# Side-chain changes in a nanobody directed at ribosomal protein bL27

The site on large ribosomal subunit protein bL27 posed a mixed chemical problem. Aromatic and aliphatic side chains lay among charged residues and exposed backbone, so a binder had to cover nonpolar surface while accommodating the polar groups beside it. All structures and outcomes described here were predicted by computation rather than measured.

Target sequence: MAHKKAGGSSRNGRDSEGRRLGVKKFGGEIVVSGNIILRQRGTKYHPGANVGLGKDHTIFATTPGNVKFHKGFRGRMFVSVVAEA

Starting nanobody: QVQLVESGGGLVQAGGSLKVSCAASGRTFSDYHFAWFRQAPGKEREFVSGILTGGLTGYADSVKGRFTISRDNTKNTVSLQMDSLKPEDTAVYYCAAISTDENFTPYAASYSYWGQGTQVTVSS

Predicted complex (target, then binder):
Amino acid sequence: MAHKKAGGSSRNGRDSEGRRLGVKKFGGEIVVSGNIILRQRGTKYHPGANVGLGKDHTIFATTPGNVKFHKGFRGRMFVSVVAEA
Amino acid sequence: QVQLVESGGGLVQAGGSLKVSCAASGRTFSDYHFAWFRQAPGKEREFVSGILTGGLTGYADSVKGRFTISRDNTKNTVSLQMDSLKPEDTAVYYCAAISTDENFTPYAASYSYWGQGTQVTVSS
């Protein structure tokens, strides 16, 4: 098997999945349910309130609100959504 | 408290590359998230890129794919590699820090510590 279809060379400029990693919604930004907040390889950030963690370690909002990056249990880094009152 | 000093600015032709760096001293480097902001004449400071203490990065839409932020926890430096530079990138570039106890935001008002800035000029 040479390579997966079309090969990587025919996709010049395409990075590996790493180019999609990172913060997609910053703290203080408003989100709605389903918005992706960040993509990561492992759980460098852990899900807090009103967010979910996907199998690929993506953190996404489960309710509308404002994004908050914060520390939590044992000094771990967390991302939550703070619902508007 | 942390002191921040930028370096590496200069004049570069459009399409060129330049790397700016920020040296941090004082308190523990790992207690901070870092960001680059820039300010063109007559404009407000705008968020360019940020890097969380754990290494996760974020970018303003206008620089995605062209700029890369990194941090070196051994040398206590934050760097911004700027490729495919455009005249619109001309600005004073500021390094800023915010405690990891605070929210990581793209808002300049949230950042407690600032460098003096380094000028980047992109000629057409």

Numbering is sequential along each chain and follows no antibody scheme. The starting nanobody met the target through its CDR2 and CDR3 loops and framework residue F47. Each mutant was made from, and compared with, the best design so far.

## H33N

The CDR1 change H33N left predicted binding essentially unchanged and was not kept. Histidine had only grazed target Y45 and M77, and asparagine grazed Y45 alone. Binder F104 also lost its contact with target V23, at no evident cost.

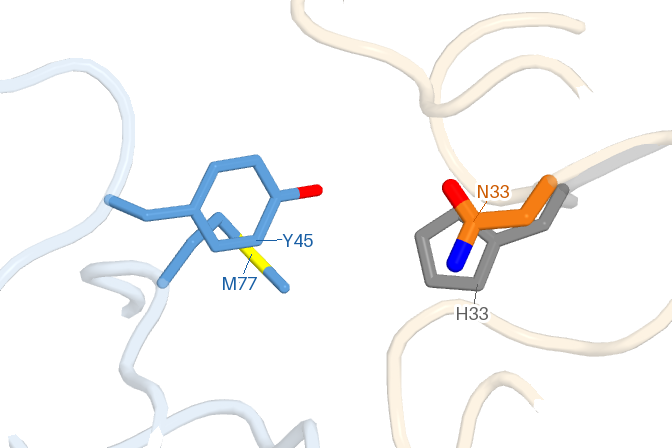
H33N beside target Y45 and M77, with the old side chain in gray, the new one in orange and target residues in blue. The close-ups each come from a single predicted structure, whose polar contacts are dashed; the text counts only contacts that most of the models share.

## T57A/P106K

Predicted affinity rose with T57A/P106K, which became the best design so far. In CDR3, K106 lay against target F26 as proline had, and added packing and a salt bridge with target E29. In CDR2, A57 kept the backbone hydrogen bond to target V23, a residue that binder L52 now also contacted. The new charge pair was a plausible cause, although neither change was tested alone.

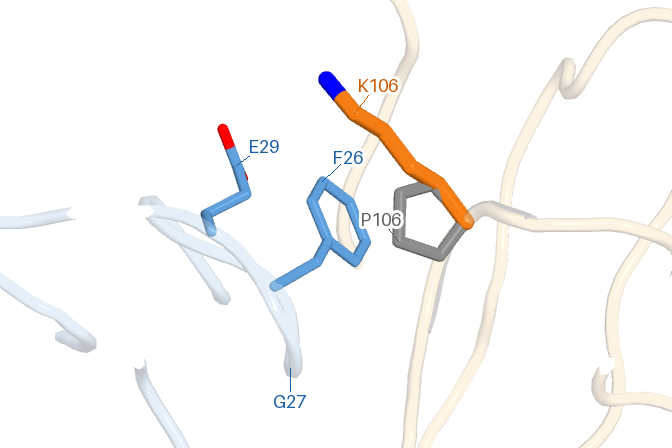
P106K with target F26, G27 and E29.

## L56E/A57I

The CDR2 pair L56E/A57I was computed to be unfavorable and was dropped. L56 had rested against target L38 and Q40, whereas glutamate met L38 and K44 without forming a salt bridge. I57 preserved the backbone bond to target V23. Either a charge beside nonpolar L38 or the added bulk at binder position 57 may have been responsible.

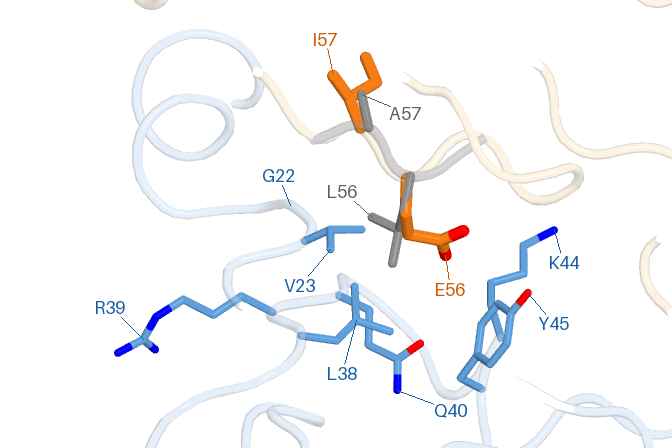
L56E/A57I among target residues including V23, L38, Q40 and K44.

## Y107K

Y107K in CDR3 made little difference to predicted binding, so tyrosine stayed. The ring had only skimmed target G27 and G28, and lysine found no stable partner, suggesting that there was little to lose.

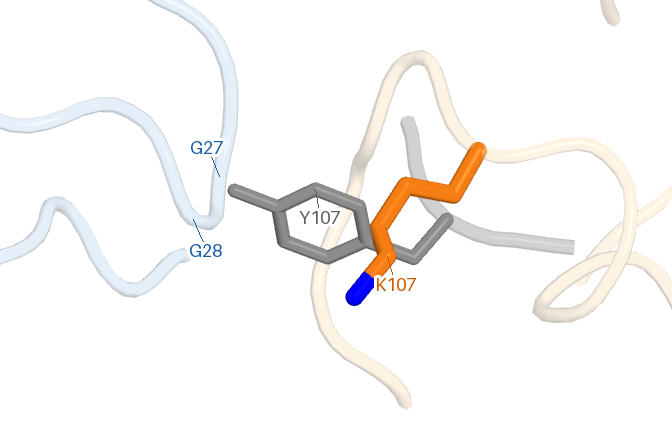
Y107K with target G27 and G28.

## F104L

Predicted affinity fell sharply with the CDR3 change F104L, which was rejected. Phenylalanine had packed against target V23, F26 and F69. Leucine kept the backbone hydrogen bond to target G27 but reached only F26 of that cluster, and binder T100 lost contact with target M77. The smaller, branched side chain apparently could not span the surface covered by the ring.

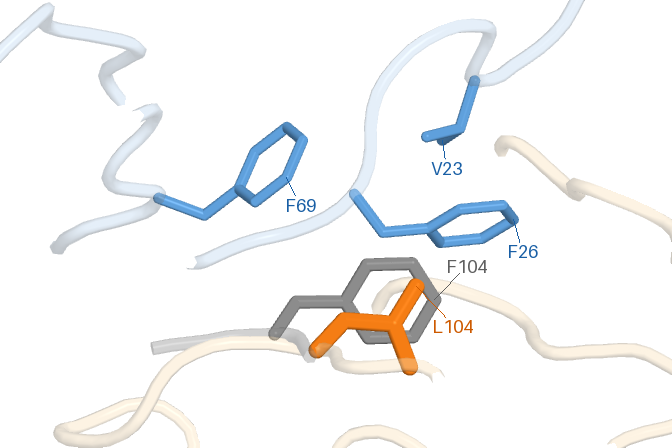
F104L with target V23, F26 and F69.

## N103D

With N103D in CDR3, predicted binding was about the same, and asparagine was retained. Both side chains lay against target G27 and K68 and hydrogen-bonded to the backbone of target F69. Aspartate, which lacks the amide donor, lost the bond to the target V67 backbone, so that bond appeared dispensable.

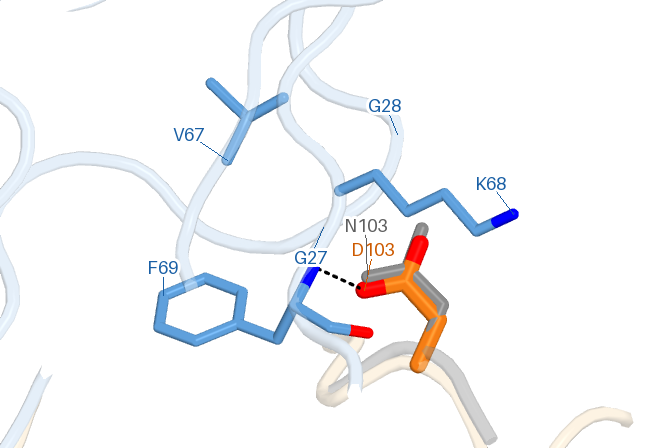
N103D with target G27, G28, V67, K68 and F69.

## T100V/F104M

The CDR3 mutant T100V/F104M reduced predicted binding and was set aside. Valine touched target K71 and M77 but lacked the hydroxyl for threonine's hydrogen bond to K71. Methionine, like leucine before it, held on to target F26 and G27 while losing V23 and F69. This fitted a need for the aromatic ring, although the two effects could not be separated.

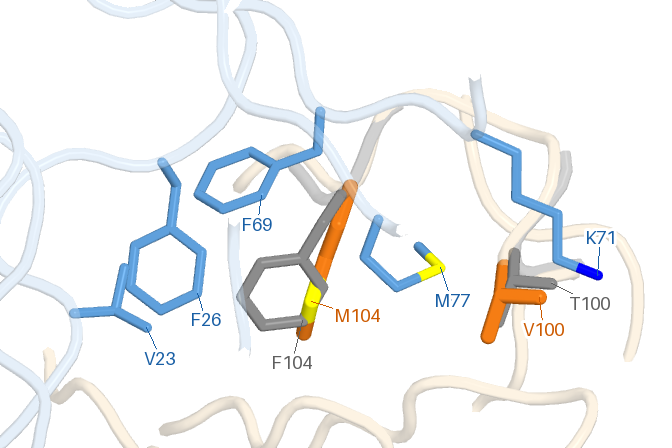
T100V/F104M with target V23, F26, F69, K71 and M77.

## H33S

H33S was computed to be roughly neutral and was not adopted. Serine gave up the histidine's glancing contacts with target Y45 and M77, again suggesting that this CDR1 side chain contributed little.

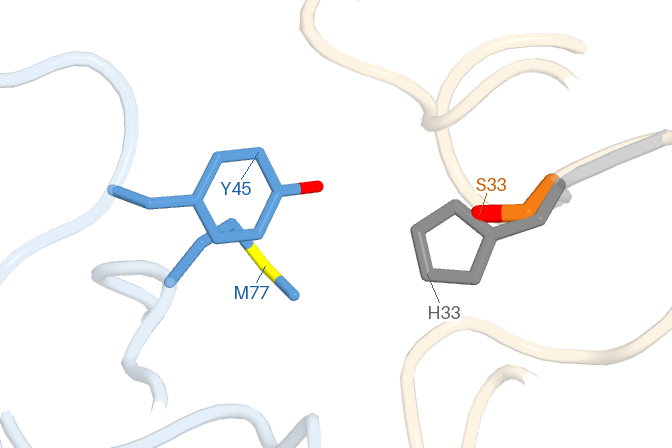
H33S with target Y45 and M77.

## T105D

Predicted affinity fell with T105D in CDR3, and threonine was kept. Both residues sat against target G27, so the contacts did not explain the loss. One possibility was the cost of partly removing water from a carboxylate that gained no partner.

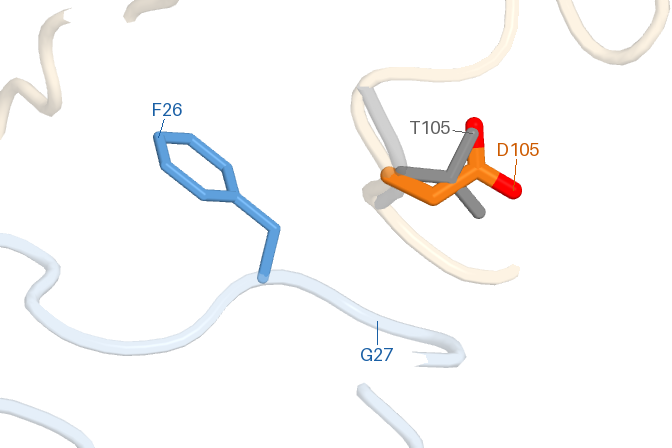
T105D beside target F26 and G27.

## L52M

The CDR2 change L52M left predicted binding about level and was not carried forward. Methionine retained leucine's contacts with target Y45 and F69 but lost V23. Meanwhile, the backbone of binder G54 gained a hydrogen bond to target Y45, and binder L56 packed against the same ring. These gains may have offset the loss.

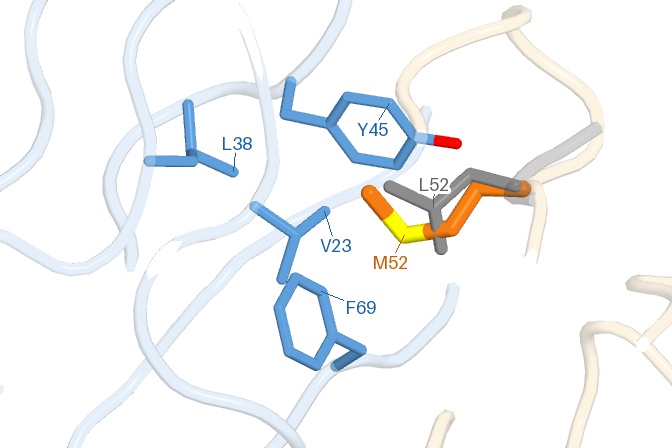
L52M with target V23, L38, Y45 and F69.

## G54I

G54I in CDR2 improved predicted binding and entered the best design so far. Glycine had scarcely reached target K44, whereas isoleucine packed against both K44 and Y45. The lysine's methylene chain and the tyrosine ring offer nonpolar surface, which the new side chain probably helped to bury.

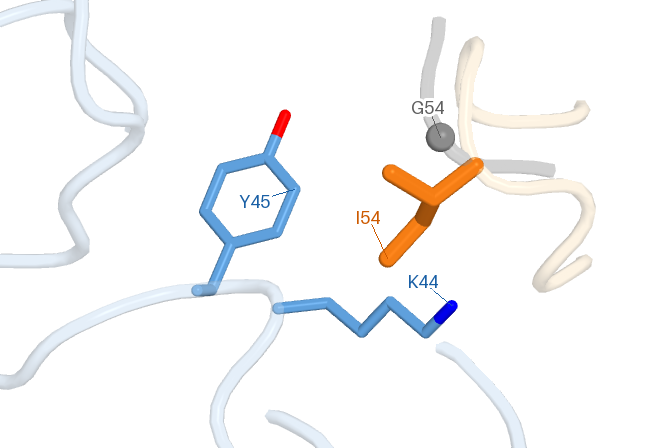
G54I with target K44 and Y45.

## E102D

Predicted affinity hardly moved with E102D, and glutamate remained. Either acid at this CDR3 position made only marginal contact with target F69, so shortening the side chain seemed to matter little.

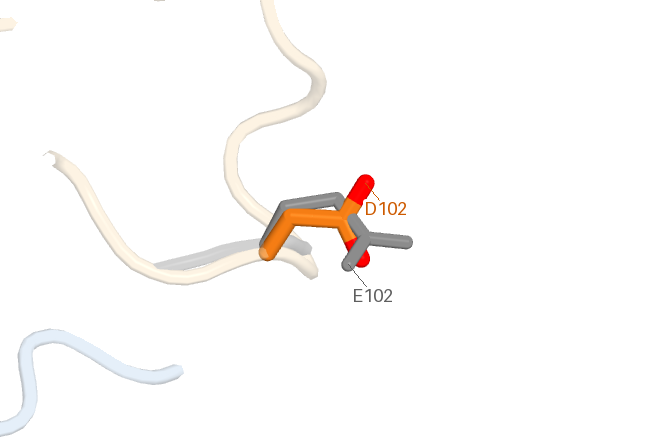
E102D, with no target residue near enough to be drawn.

## E102P/Y107L

The CDR3 pair E102P/Y107L was computed to be strongly unfavorable and was discarded. Proline brushed target F69, as glutamate had, and also H70. Leucine lost the tyrosine's faint contacts with target G27, G28 and E29. In addition, the salt bridge between binder D101 and target K71 disappeared. Proline restricts backbone geometry and might have displaced its neighbor D101, but this mutant alone could not assign the cause.

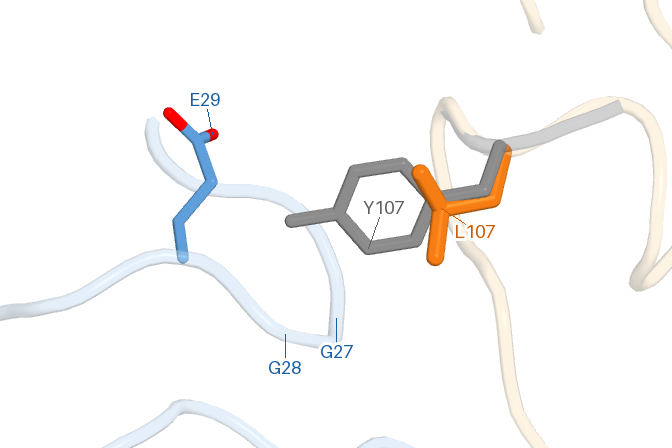
Y107L from the double mutant, with target G27, G28 and E29.

## T53D

T53D in CDR2 was computed to be favorable and joined the best design so far. Threonine had made no lasting contact, while aspartate packed against target Y45 and formed a hydrogen bond with it. A carboxylate is a good acceptor for a tyrosine hydroxyl, which may explain the gain.

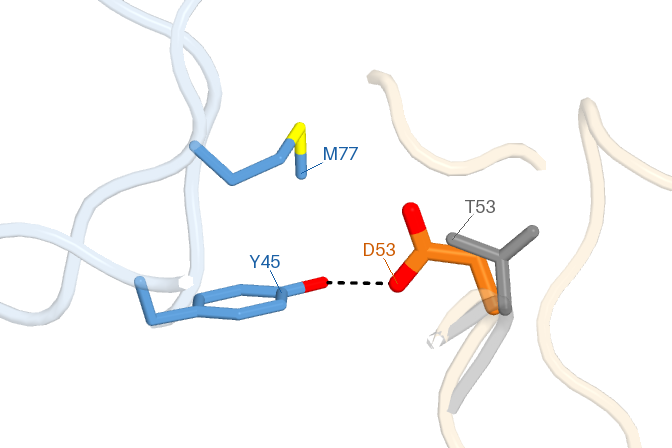
T53D with target Y45 and M77.

## Y107L

On its own, Y107L left predicted binding nearly unchanged and was not kept. By this stage Y107 lay against target G28 and hydrogen-bonded to its backbone, and leucine lost both interactions. This tolerance pointed to proline, or to the combination, as the problem in E102P/Y107L, although that mutant had lacked T53D.

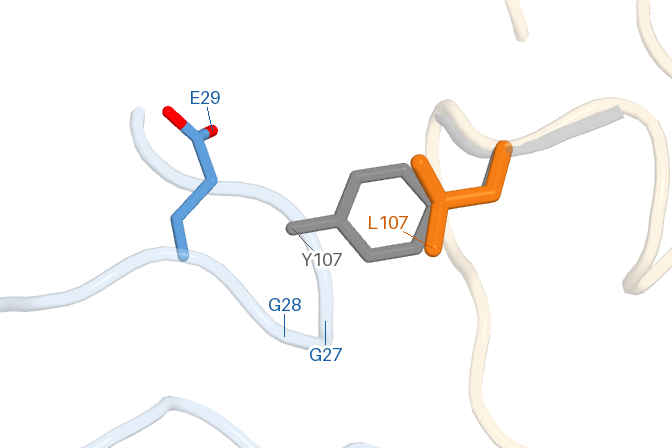
Y107L with target G27, G28 and E29.

## H33D/T100Y

Predicted binding was greatly reduced by H33D/T100Y, and neither change was retained. D33 lost the histidine's light touch on target Y45. Y100 packed against target M77 in place of threonine's hydrogen bond to target K71, and binder D101 lost its salt bridge to that lysine. Since other replacements of H33 had been tolerated, disruption around K71 seemed the likelier cause, but a penalty from the new charge could not be excluded.

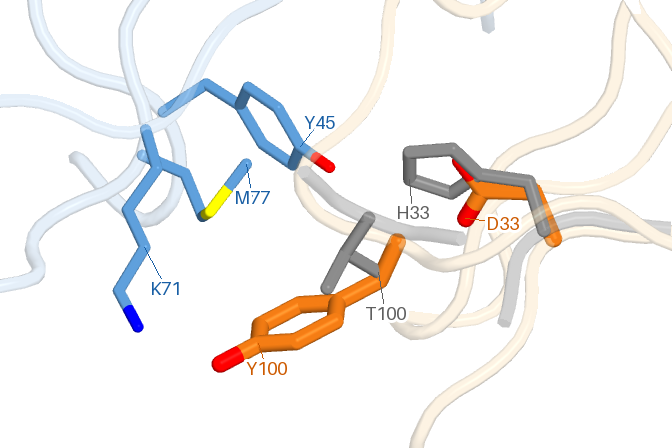
H33D/T100Y with target Y45, K71 and M77.

## G58V

The CDR2 change G58V caused a large fall in predicted affinity, so glycine stayed. Valine pressed against target V23 and F26, which glycine had only grazed. However, binder K106 lost its packing and salt bridge with target E29, and binder Y107 no longer rested on target G28. The added bulk may have pushed this part of CDR3 out of place.

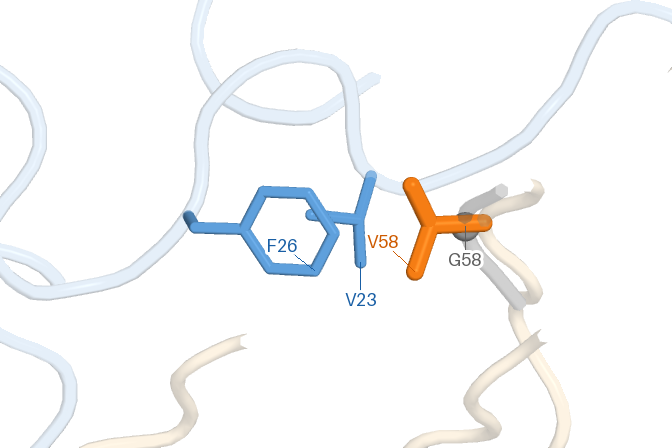
G58V with target V23 and F26.

## Y107K in the later background

Repeated after G54I and T53D had been adopted, Y107K again left predicted binding about the same and was not kept. Lysine made no persistent contact, giving up the tyrosine's packing and hydrogen bond with target G28. As with leucine, those interactions appeared to add little.

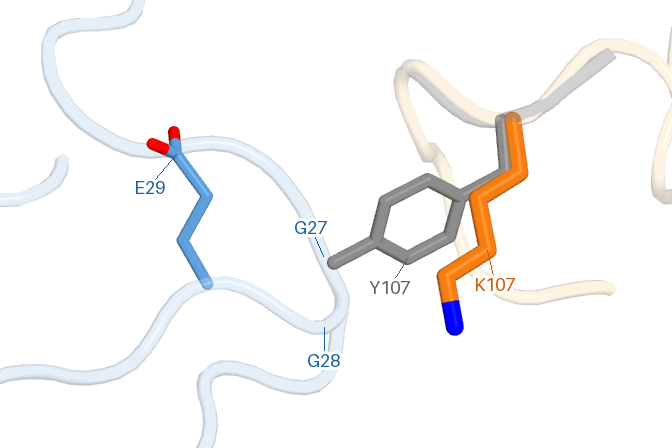
Y107K with target G27, G28 and E29.

## The final design and what the target favored

The best design overall was T53D/G54I/T57A/P106K. Its predicted binding was greatly improved over the start, and its interface was modelled with confidence.

Final nanobody: QVQLVESGGGLVQAGGSLKVSCAASGRTFSDYHFAWFRQAPGKEREFVSGILDIGLAGYADSVKGRFTISRDNTKNTVSLQMDSLKPEDTAVYYCAAISTDENFTKYAASYSYWGQGTQVTVSS

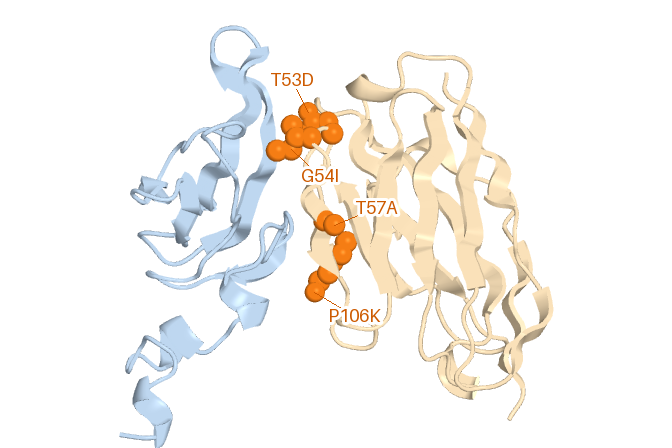
The final complex, with the target in pale blue, the binder in pale orange and side chains that differ from the start as orange spheres.

The predictions favored a nonpolar center, with aromatic binder F104 spanning target V23, F26 and F69. Binder F47 and a leucine or methionine at position 52 contacted the same cluster. In CDR2, they favored a hydrophobic side chain at 54 against target K44 and Y45, and a hydrogen-bond acceptor such as aspartate at 53 for Y45. Leucine at 56 with alanine at 57 was preferred to glutamate with isoleucine.

Around this center, the favored designs paired binder T100 and D101 with target K71, and binder K106 with target E29, although no single change isolated these side chains. Binder A57, N103 and F104 supplied hydrogen bonds to the target backbone. Binder positions 33, 102, 103 and 107 tolerated the single changes tried but gained nothing from them.

The predictions argued against an aliphatic replacement for F104, added bulk at G58 and aspartate at 105. With less certainty, they also disfavored proline at 102 and valine or tyrosine at 100. New contacts were computed to help at the previously underused positions 53 and 54, whereas those at 58 came at the expense of the existing interface.